# An antibody Fv against a DUF4326 protein

A glutamate on an exposed helix marks this site on the DUF4326 domain-containing protein from Alphaproteobacteria. In the starting model, four antibody side chains met it, while other residues reached a neighboring target loop. The structures and effects described here are all model predictions, untested by experiment.

Target sequence: MCRILNKRTGTHDGAVYIGRGSKWGNPFVIGKDGTRAEVIEKYGRWLADQHLLLRSLDELHDRDLLCFCAPLACHGDLLKTLANANRRERVEWWRKVKAAA

Starting Fv: VH: QVQLVQSGAEVKETGESLNISCKVSGNSFTDLFISWVRQMPGNGLEWMGRIYVFLSSTNYRPSFQGHVTISADKSTSTAYLQWRSLKASDTAMYYCARGGVRSRSGESSGAGTLIWGQGTMVTVSS VL: EIVMTQSPLTLPVTPGAPASISCRSSQSLLNDEGISVLDWYLQKPGQSPQLLIYLASNRASGVPDRFSGSGSGTDFTLKISRVEAEDVGVYYCMQRYNNIDFGQGTRLEIK

HC and LC denote the antibody's heavy and light chains, each numbered sequentially rather than by an antibody scheme. Every design was built on the parent, the best design up to that point, and compared with it.

## The helix around target E41 and its flanks

In the model, HC D31N made the binder plainly less sticky toward the target. The CDR-H1 aspartate had formed a salt bridge with target R45, and the variant had no reliable pose. Asparagine is similar in size but neutral, which suggests that the charge mattered.

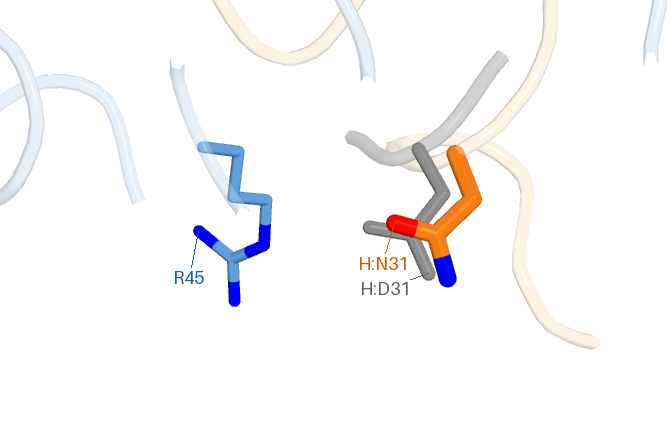
HC D31N beside target R45, with the old side chain gray, the new one orange and target residues blue. Here and below, any dashes link polar atoms that lie close in one sampled model; the description keeps to bonds found in a majority of the models.

What HC R50N, Y52K and G110Y did together was sharply reduce predicted binding. In CDR-H2, HC R50 had rested on target E38 and paired with E41, against which HC Y52 also lay. HC G110 had no steady contact. The variant could not be placed confidently, perhaps because lysine replaced neither the arginine's geometry nor the ring's surface.

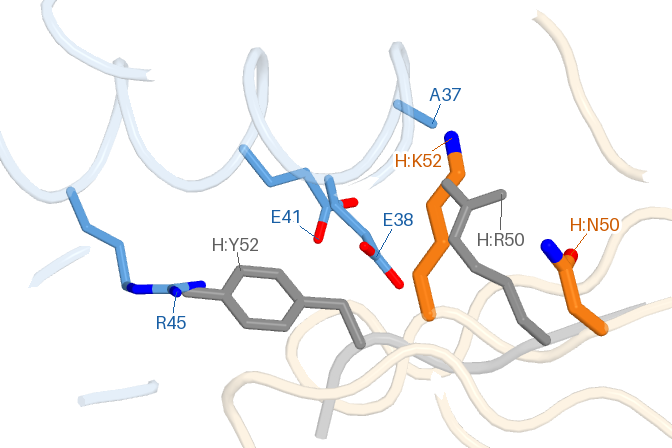
HC Y52K and R50N with target A37, E38, E41 and R45.

The variant with HC F33L, HC S57N and LC Y97V was set against the parent, and its predicted binding was inferior. HC F33 had covered target E38, E41 and K42, and HC S57 had hydrogen-bonded to E41. LC Y97 had lain against target I30 and hydrogen-bonded to R36. With three contacts altered and no dependable pose, the loss could not be assigned.

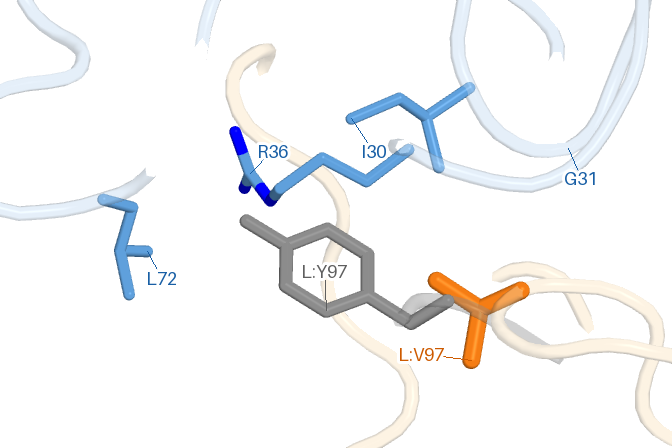
LC Y97V with target I30, G31, R36 and L72.

## CDR-H3, CDR-L3 and the target loop

HC G100W left the modelled binder about as sticky as before. The CDR-H3 glycine had grazed target D33, G34, E38 and K42, whereas the tryptophan found no steady partner. Elsewhere, the HC T30 backbone gained a hydrogen bond to target R45, and HC D31 settled against K42. These brought no net benefit, and the parent was kept.

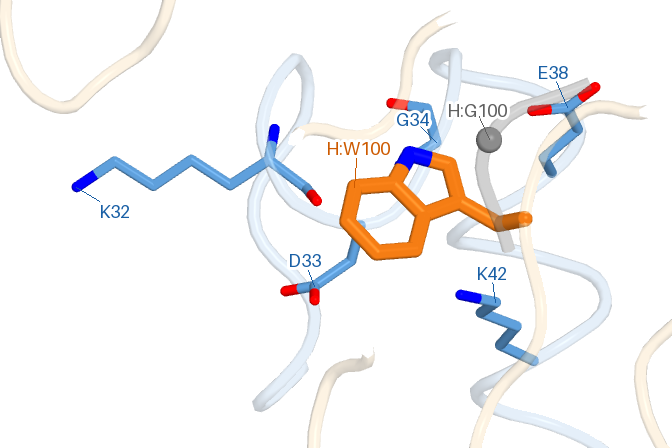
HC G100W with target K32, D33, G34, E38 and K42.

The combined effect of HC Y52F, R104P and A111Y was to lower predicted binding. HC F52 still lay against target E41, position 104 stayed without steady contact, and HC Y111 only brushed target G31 and K32, as alanine had. HC S108 even gained a hydrogen bond to target D33. The contacts did not explain the decline.

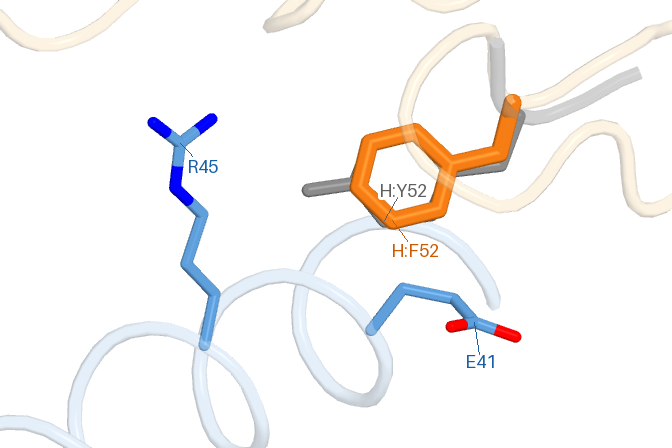
HC Y52F with target E41 and R45.

Compared with the parent, LC R96P had weaker computed binding. The CDR-L3 arginine had hydrogen-bonded to the backbone of target G31. Proline, which has no donor, merely skimmed target G34, T35 and R36. HC A111 gained a backbone hydrogen bond with target K32, but the salt bridge between HC R50 and target E41 disappeared, suggesting a disturbance across both chains.

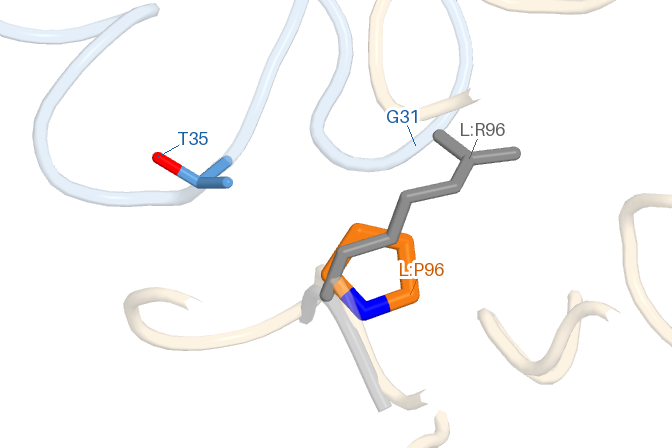
LC R96P with target G31 and T35.

HC R104P, HC A111D and LC N99D together made the binder plainly stickier in the model. No new contact explained this: HC 104 still had no steady partner, HC 111 grazed target G31 and K32, and LC 99 grazed T35 and A37. The more negative charge may have suited nearby target K32 and R36, or proline may have stiffened CDR-H3. None of the changes could be credited alone, and all three entered the new parent.

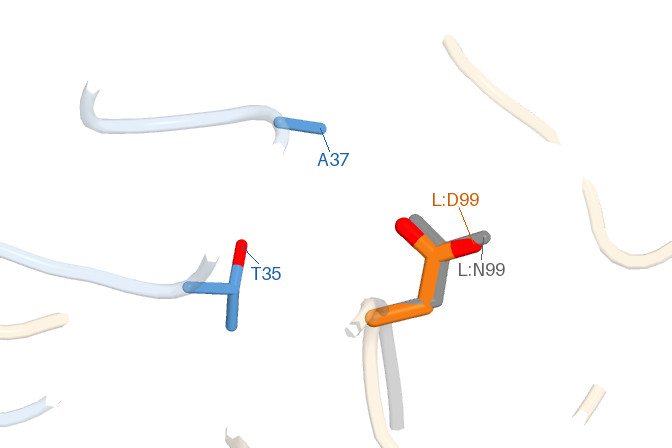
LC N99D with target T35 and A37.

## Aromatic contacts and the light-chain edge

What HC F33Y, R102G and G112N did was greatly weaken predicted binding. HC Y33 lay on target E38 and hydrogen-bonded to its backbone, but no longer covered E41 and K42. HC G102 gave up the arginine's salt bridge with target D33 and barely reached K42 and R45. HC N112 lay against target D33 and G34, where glycine had skimmed G31 and K32.

Elsewhere, HC V101 gained a backbone hydrogen bond to target K42 and LC L55 met G31, while HC F54 lost V97. The new contacts apparently could not replace the old.

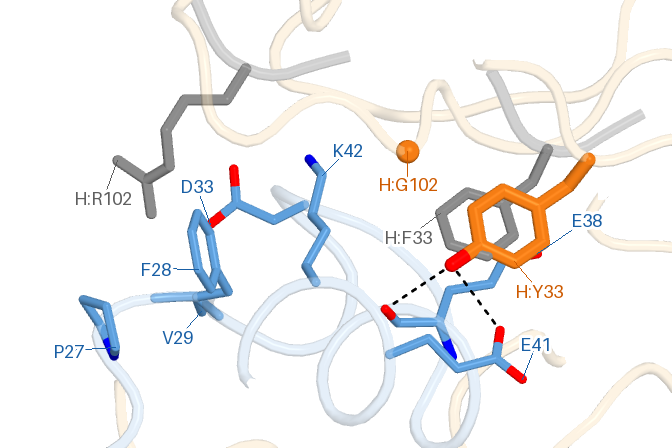
HC F33Y and R102G with target P27, F28, V29, D33, E38, E41 and K42.

Set against the parent, the design with HC F33L, HC L55A and LC I35L was far inferior in predicted binding, with no trustworthy pose. HC L55 had only brushed target E41 and A100, and LC I35 only K32. Losing the flat HC F33 ring from the helix was therefore the likeliest cause, though it was not isolated.

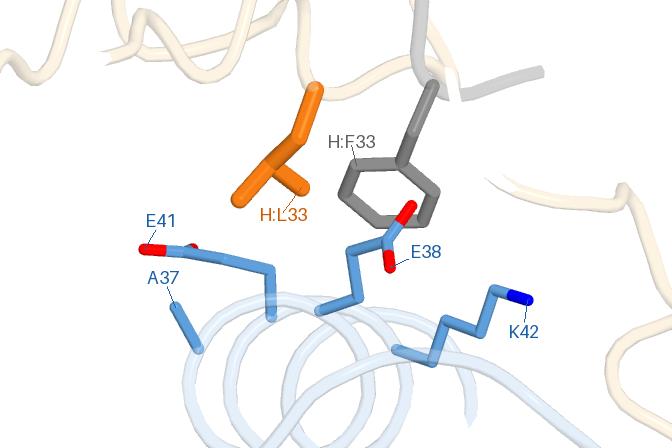
HC F33L with target A37, E38, E41 and K42.

LC R96N rendered the modelled binder much less sticky, and its placement became uncertain. Asparagine can donate hydrogen bonds, but it is shorter than arginine and uncharged. Taken with the proline result, this suggested that holding the target G31 backbone called for arginine's reach or charge.

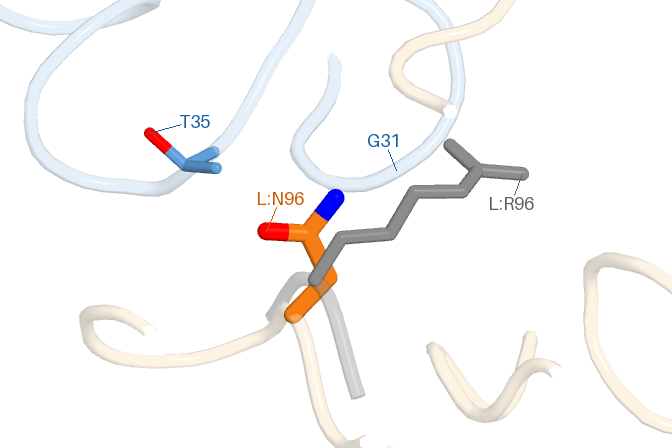
LC R96N with target G31 and T35.

The effect of HC F54W, HC G110V and LC E33F was a steep fall in predicted binding. HC F54 had nestled among target R45, V97, A100 and A101, and HC G110 had grazed K32. LC E33 had rested on target V29 and formed a salt bridge with K32. No reliable pose emerged; crowding by the larger side chains and loss of the charge pair were both plausible causes.

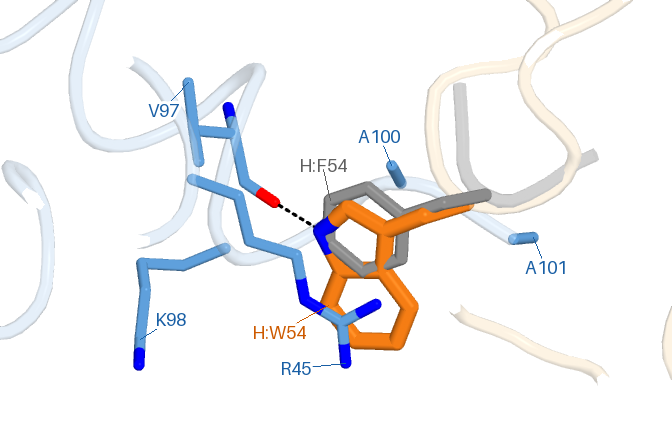
HC F54W with target R45, V97, K98, A100 and A101.

The design combining HC F33H, LC E33A and LC Y97F was computed to bind far more weakly than the parent and could not be positioned with confidence. It put a smaller, polar ring on the helix, removed the acid facing target K32, and stripped the hydroxyl from the tyrosine that had held I30 and R36. Any of these could have contributed.

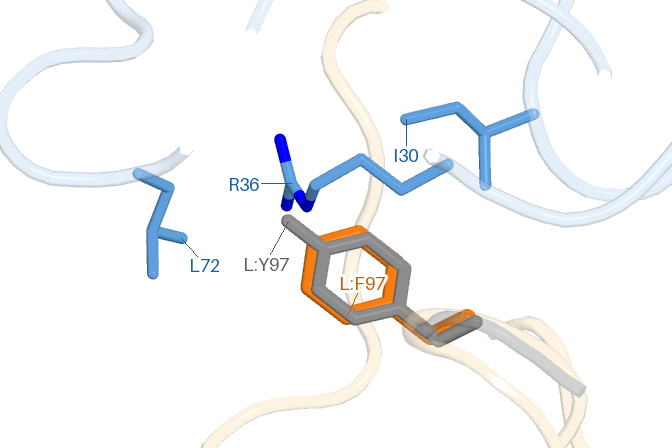
LC Y97F with target I30, R36 and L72.

## The heavy chain from target K32 to R45

In the model, HC G112Y made the binder plainly stickier. Glycine had barely reached target G31 and K32, whereas tyrosine lay against K32. HC R102 also closed onto that lysine, and LC L55 onto target G31. A broad ring suits lysine's long hydrocarbon stem, and it probably filled unused space. This design became the parent.

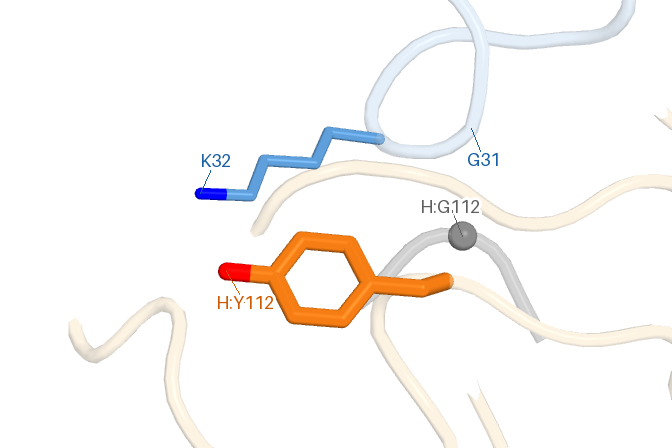
HC G112Y with target G31 and K32.

What HC F33Y did on its own was sharply cut predicted binding, leaving no dependable pose. Phenylalanine had covered target E38, E41 and K42. Since tyrosine adds only a hydroxyl, the fit seemed to leave little room for extra bulk or polarity, consistent with the shifted contacts of the earlier HC Y33 design.

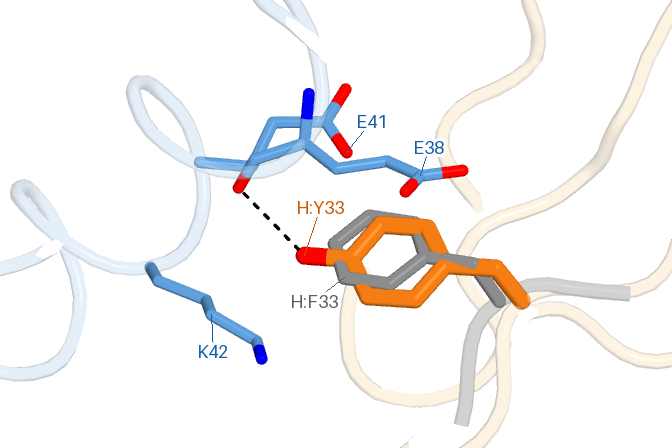
HC F33Y with target E38, E41 and K42.

Against the parent, the HC Y52Q, S57G and D111L variant proved far inferior in predicted binding and had no reliable placement. In this parent, HC Y52 lay on target E41 and also hydrogen-bonded to R45. HC S57 bonded to E41, and HC D111 grazed K32. Losing a ring, a hydroxyl and an acid at once plausibly loosened the hold on both helix and loop.

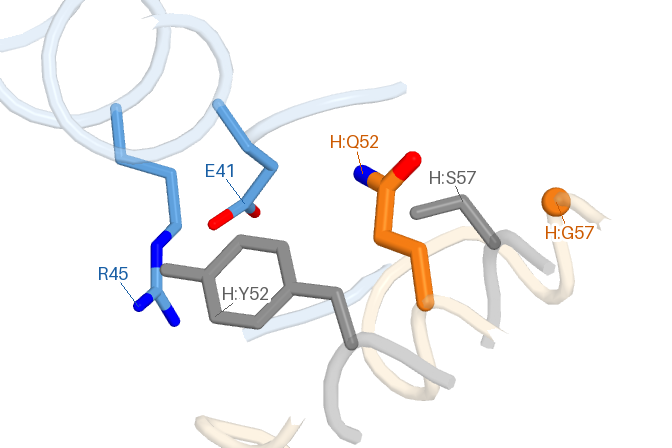
HC Y52Q and S57G with target E41 and R45.

HC D31Y, HC L55T and LC L55I left the modelled binder much less sticky, with its pose unresolved. HC L55 had skimmed target E41, K96, V97 and A100, and LC L55 had rested on G31. Both replacements branch closer to the backbone and may have fitted poorly. Tyrosine at HC 31, like asparagine earlier, could not form the salt bridge with target R45.

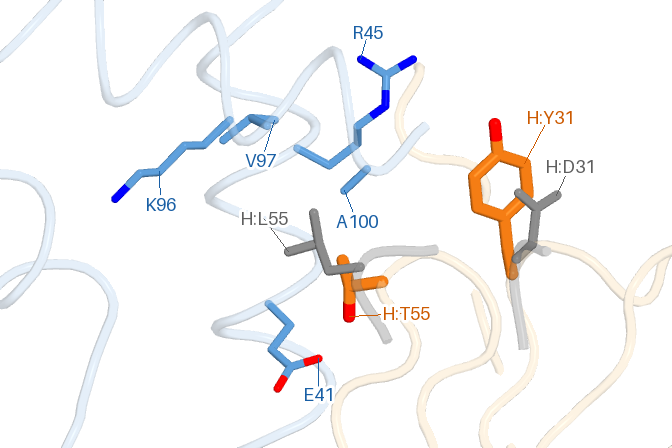
HC D31Y and L55T with target E41, R45, K96, V97 and A100.

The effect of HC T30Y was to reduce predicted binding. Threonine had brushed target R45, while tyrosine made no steady contact. HC D31 gained contact with target K42, but HC F54 lost V97 and LC Y97 no longer lay against R36. The ring seemed to shift the pose without finding a partner.

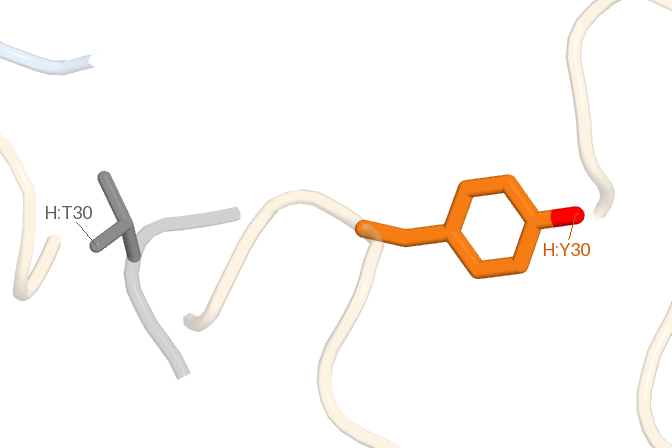
HC T30Y, with the old binder laid onto the new pose and no target residue near enough to be drawn.

## The whole interface

The best design carried HC R104P, A111D and G112Y with LC N99D. It was predicted to bind far better than the start, and its interface was modelled with moderate confidence.

Final Fv: VH: QVQLVQSGAEVKETGESLNISCKVSGNSFTDLFISWVRQMPGNGLEWMGRIYVFLSSTNYRPSFQGHVTISADKSTSTAYLQWRSLKASDTAMYYCARGGVRSPSGESSGDYTLIWGQGTMVTVSS VL: EIVMTQSPLTLPVTPGAPASISCRSSQSLLNDEGISVLDWYLQKPGQSPQLLIYLASNRASGVPDRFSGSGSGTDFTLKISRVEAEDVGVYYCMQRYNDIDFGQGTRLEIK

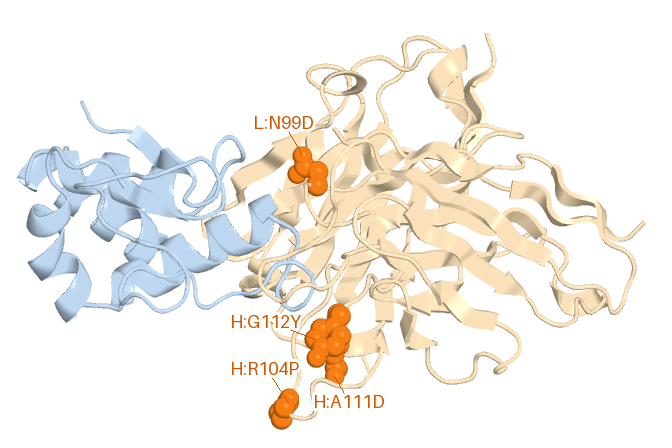
The final complex, with the target pale blue, the binder pale orange and side chains that differ from the start as orange spheres.

On the target helix, the predictions favored phenylalanine at HC 33 over E38, E41 and K42, and an acid at HC 31 facing R45. HC R50, Y52 and S57 supplied a positive charge, a ring and a hydroxyl around target E41, while HC F54 covered the nonpolar patch at V97, A100 and A101. These four were only changed in combinations, so their individual importance was less certain.

Along the target loop, the models favored arginine at LC 96 for the G31 backbone and tyrosine at HC 112 against K32. Salt bridges from LC E33 to target K32 and HC R102 to target D33 persisted, as did the hold of LC Y97 on target I30 and R36. HC P104, HC D111 and LC D99 were favored as a set.

The predictions argued against neutralizing HC D31, shortening LC R96, adding even a hydroxyl to HC F33, or placing a large ring where it found no partner, as at HC 30.